Mutations in a minibinder against a Quercus TF-B3 domain-containing protein

The starting design was a 64-residue minibinder that lay with its first helix across a TF-B3 domain-containing protein from Quercus, with a loop and second helix adding contacts at one edge. All structures and outcomes here were computed, and none was tested experimentally.

Target sequence: MQKDQYNTPPTTSISHNYSTVASNTQEESTSMTLSTSFSPWTIIKKLTASDIGSLSRLLVQQSLVRQHILPFLGTDSVAKIESNGLSVTVFDQDSQSDYELVFKKWPSSKSYVFNGKWHENFVARRELKVGDIIGLYRDPCHSKFNFCVLLRAPHHQM

Starting binder sequence: SEERLEDLKDEFEHVSASIMAYIDVIAQGNKKRITRKFLRELVQAIKRFKELKKEIAEAERELQ

On the first helix, His14, Ser18 and Asp24 made hydrogen bonds to the target, and Ala21 rested against target Leu55 and Trp106. Arg33 in the loop and Phe38 and Glu41 on the second helix met the target loop spanning Gly53 to Leu55. Each design was built from the current lead, initially the starting design, and compared with it. Mutations always refer to the binder.

1. Ala17 was changed to Asp, Ala21 to Glu and Lys37 to Arg. Ala21 had contacted target Leu55 and Trp106, while the other two only grazed the target. The design was expected to be a much weaker binder. Glu21 formed a salt bridge with target Arg57 and Asp17 a hydrogen bond with target Ser111, but partly burying two carboxylates may have cost more than these bonds returned.

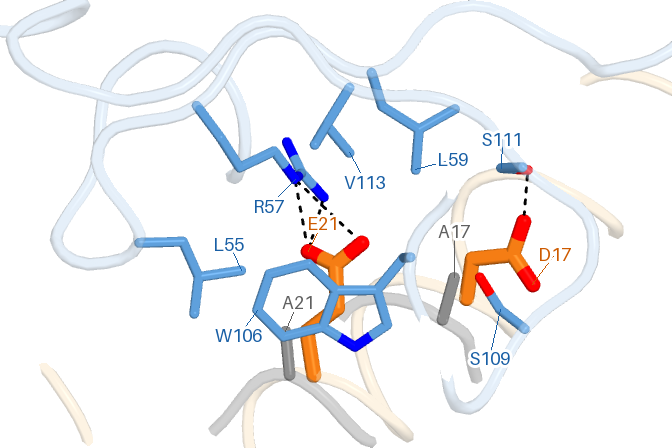
Ala21 to Glu and Ala17 to Asp near target Arg57, Trp106 and Ser111, with old side chains gray, new ones orange and target residues blue. Each close-up shows one of several predicted models, with close polar atoms joined by dashes; the text counts only contacts that most of the models share.

2. His14 became Gln, Ala21 became Phe and Arg33 became Gln. His14 had bonded to target Lys45 and touched Thr48 and Leu59, and Arg33 had bonded to the target backbone at Ser54 and Leu55. These mutations were predicted to be harmful. Phe21 reached further, to target Arg57, Leu59 and Val113, but Gln14 kept only the Lys45 bond and Gln33 lost the backbone bonds, losses that may have outweighed the added packing.

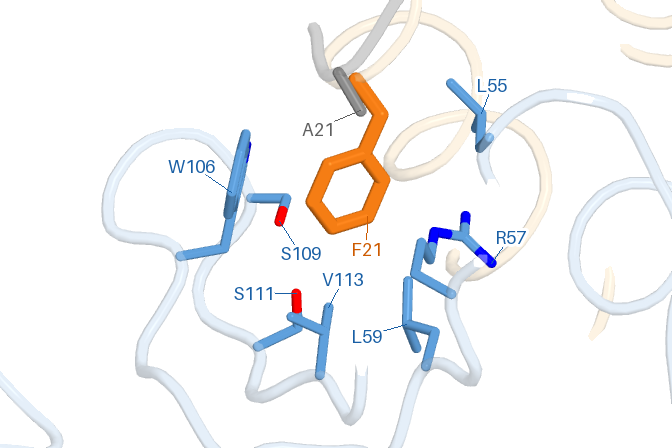
Ala21 to Phe among target Leu55, Arg57, Leu59, Trp106 and Val113.

3. Ala17 to Glu and Lys37 to Glu, both at lightly touching positions, accompanied Ala21 to Tyr beside target Leu55 and Trp106. The combination was expected to reduce affinity. Tyr21 bonded to target Asn115 and Glu17 to target Ser109, yet binder His14, Met20 and Phe38 each lost a packing contact. The larger side chains may have disturbed the seating of the binder.

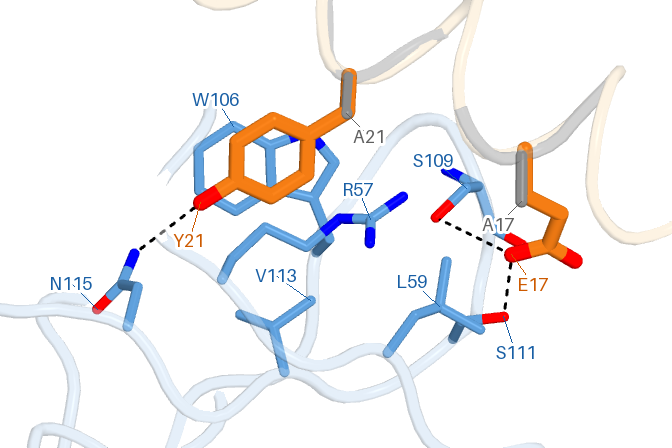
Ala21 to Tyr and Ala17 to Glu near target Trp106, Ser109 and Asn115, with the old binder laid onto the new pose.

4. The mutations were Ala21 to Trp, Val25 to Met and Glu41 to Asn. Ala21 and, faintly, Val25 had touched target Leu55, while Glu41 had bonded to the side chain and backbone of target Ser54. A large destabilization of the complex was predicted. No reliable binding arrangement emerged, so crowding by Trp21 and loss of the Glu41 bonds remained only possible causes.

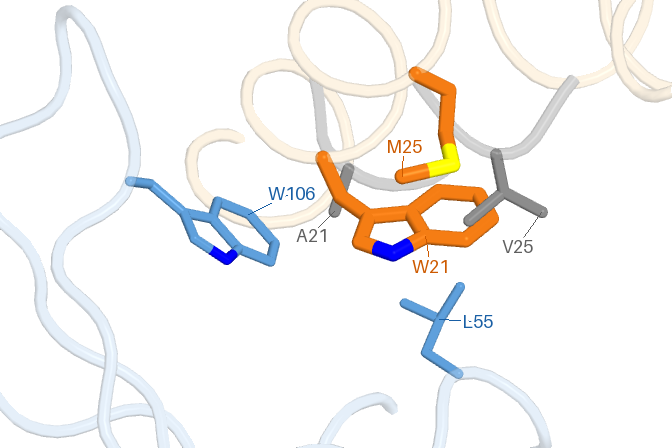
Ala21 to Trp and Val25 to Met beside target Leu55 and Trp106.

5. His14, the partner of target Lys45, became Asp, Ala21 beside target Leu55 and Trp106 became Gln, and Leu39, without a lasting contact, became Ile. The design was expected to be a stronger binder and became the current lead. Asp14 formed a salt bridge with target Lys45 and hydrogen bonds with Thr48 and Ser50, despite lying near the like charge of Asp51. Gln21 kept the packing and added bonds to target Arg57, Ser109 and Ser111, probably because a neutral amide can both donate and accept. Together these gains apparently outweighed the loss of binder Ser18's bonds to target Ser50 and Arg57.

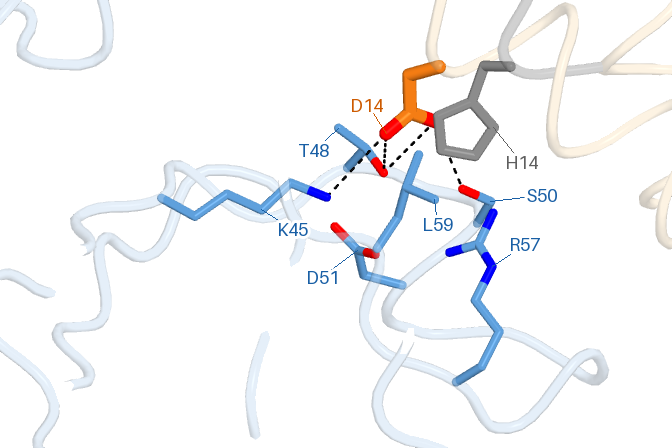
His14 to Asp near target Lys45, Thr48, Ser50 and Asp51.

6. Asp24 was changed to Leu, Val25 to Lys and Glu41 to Thr. Asp24 had bonded to target Trp106 and Ser108, Val25 had rested on Trp106, and Glu41 had held Ser54. This was predicted to be very harmful. The binder adopted a different pose, with Thr41 bonded to target Gln67, perhaps because polar anchors on both helices had gone at once.

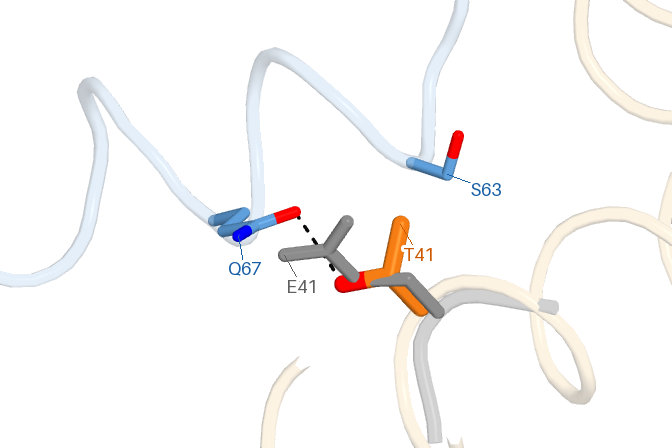
Glu41 to Thr near target Ser63 and Gln67, with the old binder laid onto the new pose.

7. Asp14, linked to target Lys45, Thr48 and Ser50, became Tyr, while the lightly touching Ala17 and Ser18 became Leu and Lys. The mutations were expected to hurt severely. The binder could not be placed with confidence. Removing the Asp14 network and enlarging three neighboring side chains may have kept the helix off the surface.

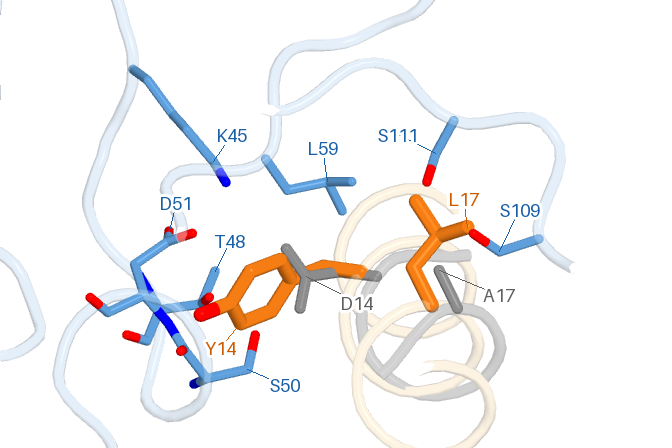
Asp14 to Tyr and Ala17 to Leu near target Lys45, Thr48 and Leu59, with the variant laid onto the earlier pose.

8. Asp7 to Lys was combined with Gln21 to Arg and Glu41 to Met. Asp7 had made no stable contact, Gln21 had bonded to target Arg57, Ser109 and Ser111, and Glu41 to target Ser54. Affinity was expected to fall sharply. The pose was uncertain, but Arg21 might be repelled by target Arg57, and Met41 could not reproduce the carboxylate's bonds.

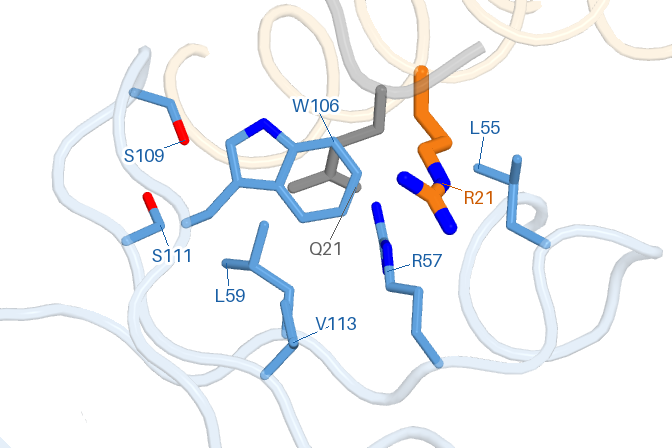
Gln21 to Arg near target Arg57, Trp106, Ser109 and Ser111.

9. Asp14 became Pro, and Gln21 and Tyr22 both became Arg. The first two had carried hydrogen-bond networks, and Tyr22 had leaned on target Leu55. This set was predicted to destabilize the complex greatly. No dependable pose was found. Proline may have distorted the helix, and the arginines would have brought positive charge toward target Arg57.

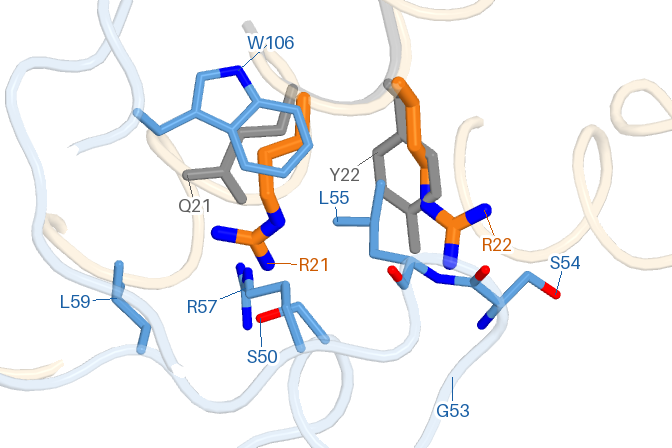
Gln21 to Arg and Tyr22 to Arg near target Leu55 and Arg57, with the variant laid onto the earlier pose.

10. Ser18 was changed to Glu, Met20 to Gly and Gln21 to Ser. Ser18 had skimmed target Ser50, Met20 had touched Ser109, and Gln21 had bonded to Arg57, Ser109 and Ser111. A weaker binder was expected. Ser21 kept only the Arg57 hydrogen bond. Glu18 bonded to target Thr48 and Ser50, possibly competing with binder Asp14, which lost target Lys45 and Thr48. Glycine may also have loosened the helix.

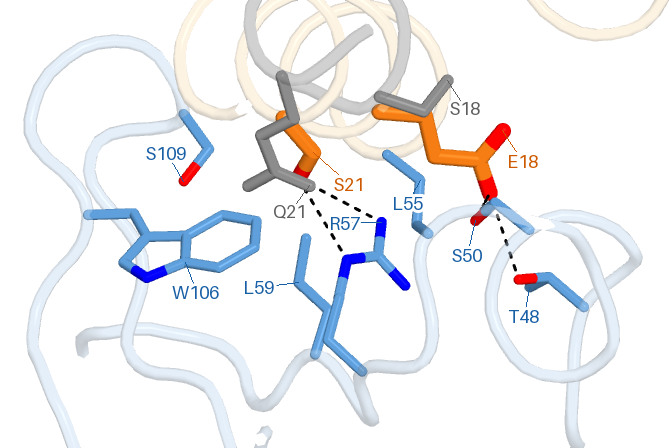
Gln21 to Ser and Ser18 to Glu near target Thr48, Ser50 and Arg57.

11. Ser18 near target Ser50 and Met20 on target Ser109 both became Leu, and Asp24, bonded to target Trp106 and Ser108, became Trp. The mutations were predicted to be highly harmful. The pose shifted, Trp24 only brushed target Pro107, and binder Asp14 lost target Lys45 and Thr48. Leu18 pressed on Ser50 and may have displaced the helix once the Asp24 bonds were gone.

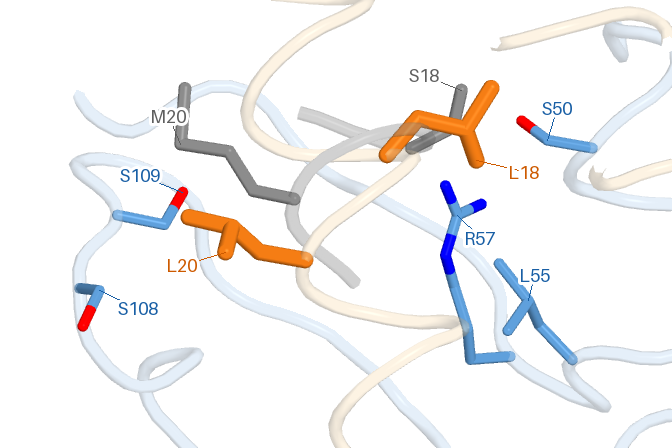
Ser18 to Leu and Met20 to Leu near target Ser50, Ser108 and Ser109.

12. Tyr22 became Phe, Asp24 became Pro and Phe38 became Leu. They had contacted target Leu55, the Trp106 and Ser108 pair, and Ser54, respectively. The design was expected to be a far weaker binder. Phe22 still touched Leu55, but Leu38 scarcely reached Ser54 and Pro24 made no hydrogen bonds. Binder Gln21 also lost target Ser109 and Ser111, suggesting that proline disturbed the adjacent turn.

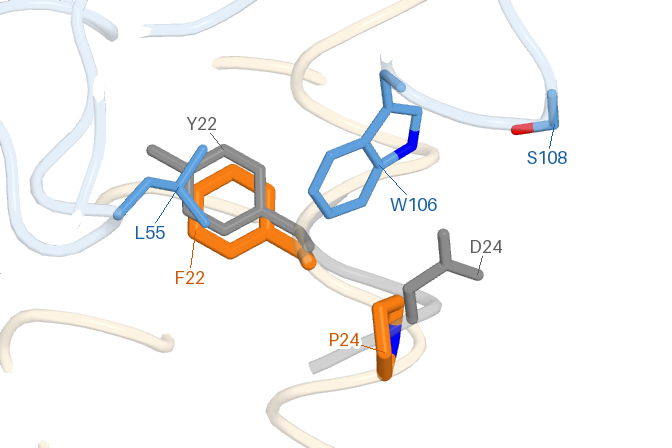
Asp24 to Pro and Tyr22 to Phe beside target Leu55, Trp106 and Ser108.

13. Asp10 became Asn, Glu13 became Ile and Met20 became Lys. Asp10 had grazed target Gln61, Glu13 had lacked a stable partner, and Met20 had touched target Ser109. The mutations were expected to enhance affinity, and this design became the current lead. Asn10 bonded to Gln61 and Ile13 packed against it, while Lys20 kept the Ser109 contact and binder Gln21 gained packing there. The interface thus lengthened without losing its central bonds, a plausible source of the gain, although no mutation was tested alone.

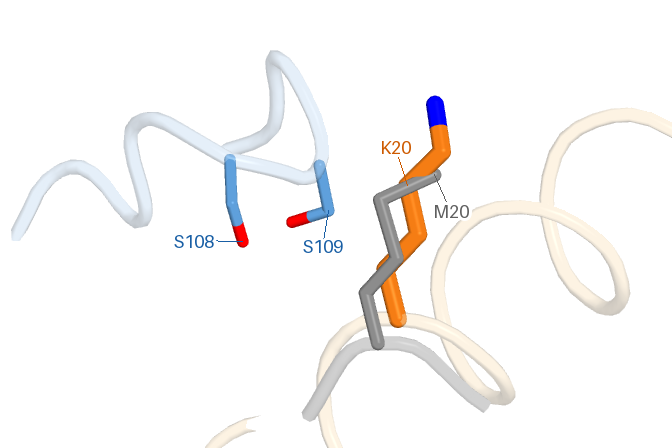
Met20 to Lys beside target Ser108 and Ser109.

14. Asp14 was changed to Asn, Ala17 to Met and Phe38 to Tyr. Asp14 had paired with target Lys45, Ala17 had skimmed Leu59, and Phe38 had touched Ser54. The set was predicted to be harmless but no improvement, and was not kept. Asn14 held Lys45 by a hydrogen bond only, and binder Asn10 and Arg33 each lost a bond. New packing by Met17 on target Leu59, Gln61 and Ser109, and by Tyr38 on Leu55, may have compensated.

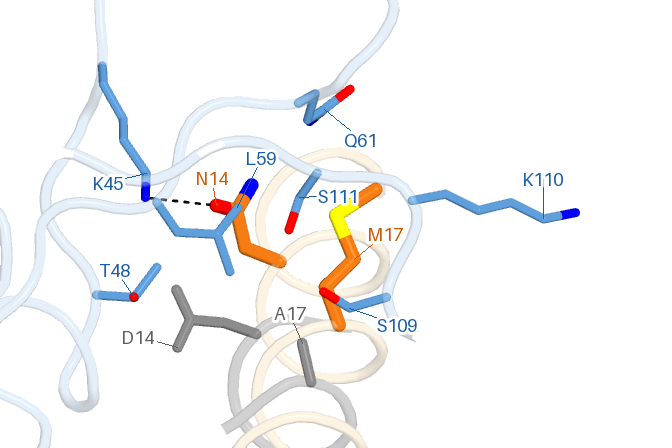
Asp14 to Asn and Ala17 to Met near target Lys45, Leu59 and Gln61.

15. Ile13, on target Gln61, became Val, Ser18 near target Ser50 became Ile, and Lys20, on target Ser109, became Ala. These mutations were expected to hurt. The pose shifted, Val13 and Ala20 lost their packing, and Ile18 met Ser50. Binder Asn10 lost its bond and Asp14 its salt bridge, the latter again suggesting that a larger residue at 18 interfered with its neighbor.

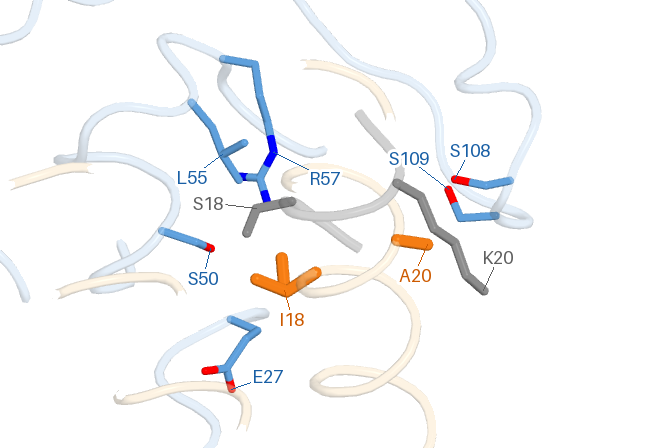
Ser18 to Ile and Lys20 to Ala near target Ser50, Ser108 and Ser109.

16. Asn10 to Asp and Ile13 to Val altered two partners of target Gln61, and Ile34 to Asp altered a loop residue with no lasting contact. Affinity was expected to stay about the same, and the current lead was retained. Asp10 lost the hydrogen bond, but Val13 still touched Gln61 and small contacts appeared at target Ser54 and Leu55. The Asn10 bond therefore seemed dispensable.

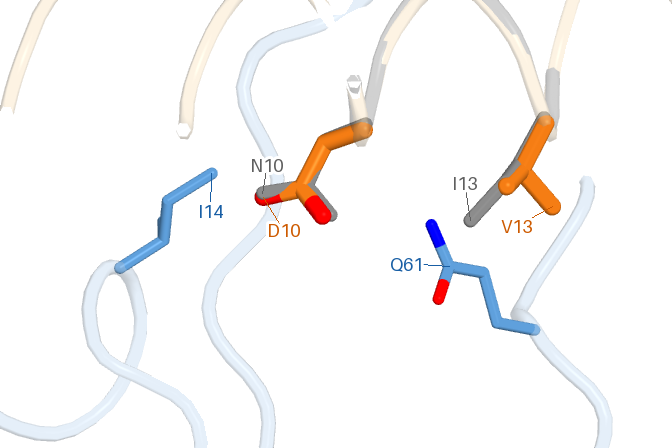
Asn10 to Asp and Ile13 to Val near target Ile14 and Gln61, with the old binder laid onto the new pose.

17. Asp7 became Glu, Gln21 became Met and Asp24 became Phe. In the current lead, Asp7 had formed a salt bridge with target Lys46, while Gln21 and Asp24 had bonded around target Trp106. The design was predicted to destabilize the complex strongly. Glu7 lost its partner, and Met21 and Phe24 packed on Trp106 without hydrogen bonds. Nonpolar contact apparently could not replace those bonds, even with binder Ser18 again bonding to target Ser50 and Arg57.

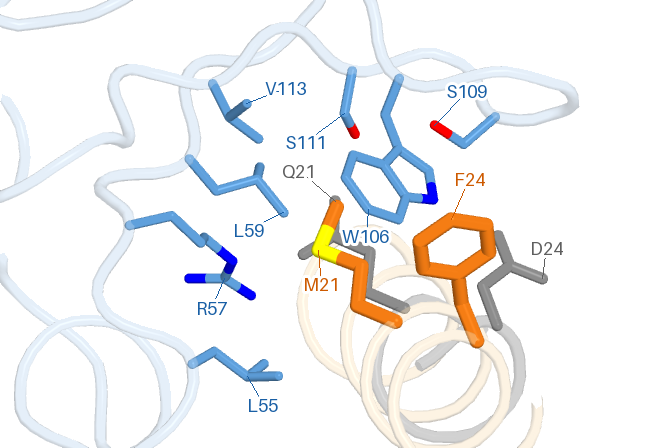
Gln21 to Met and Asp24 to Phe near target Arg57, Trp106, Ser109 and Ser111.

18. Ala17, loosely against target Leu59, became Ile, and Gln21 and Asp24, hydrogen-bonding residues beside target Trp106, became Asn and Phe. The mutations were predicted to be harmful. Ile17 packed on Leu59, but Phe24 offered no hydrogen bonds. Asn21 bonded to target Arg57 alone, probably being too short to reach Ser109 and Ser111 as well.

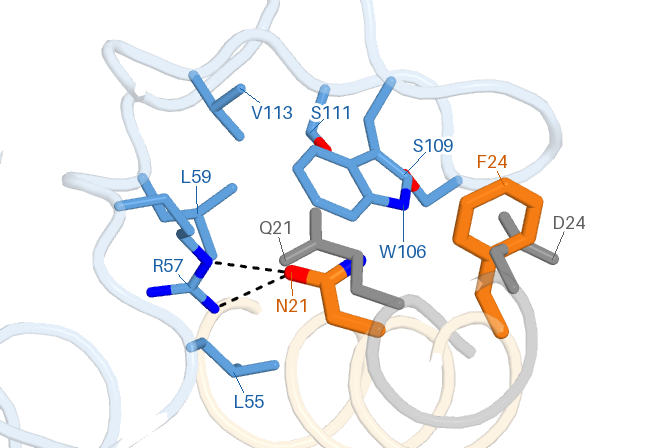
Gln21 to Asn and Asp24 to Phe near target Arg57, Trp106, Ser109 and Ser111.

Design 13 was the best overall, with a confidently modelled interface, and was expected to be a much stronger binder than the starting design. It carried Asp10 to Asn, Glu13 to Ile, His14 to Asp, Met20 to Lys, Ala21 to Gln and Leu39 to Ile.

Final binder sequence: SEERLEDLKNEFIDVSASIKQYIDVIAQGNKKRITRKFIRELVQAIKRFKELKKEIAEAERELQ

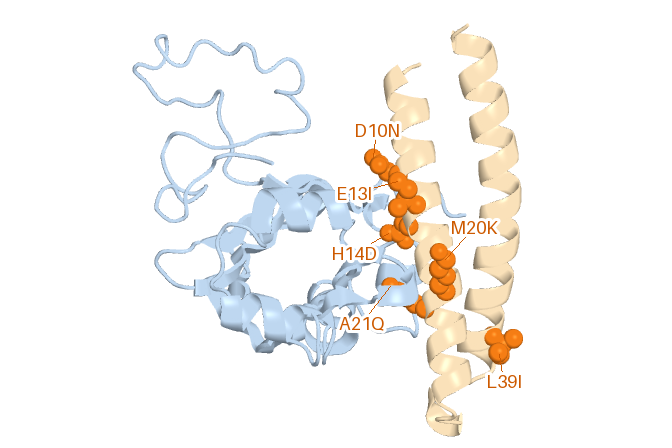
The final complex, with the target pale blue, the binder pale orange and side chains that differ from the start as orange spheres.

Because mutations came in groups, the preferences at individual positions were inferred. The predictions favored Gln at binder position 21, long enough to pack on target Leu55 and Trp106 while bonding to Arg57, Ser109 and Ser111. They favored Asp at 24 for target Trp106 and Ser108, Glu at 41 for target Ser54, and a compact polar residue at 14 for target Lys45, either Asp or, alongside added packing, Asn. Support came from an aliphatic residue at 13, Lys20, aromatic residues at 22 and 38, and Arg33 against the target backbone. The predictions disfavored designs with charged or aromatic residues at 21, anything larger than Ser at 18, nonpolar residues at 24, replacement of Glu41, or proline or glycine within the first helix.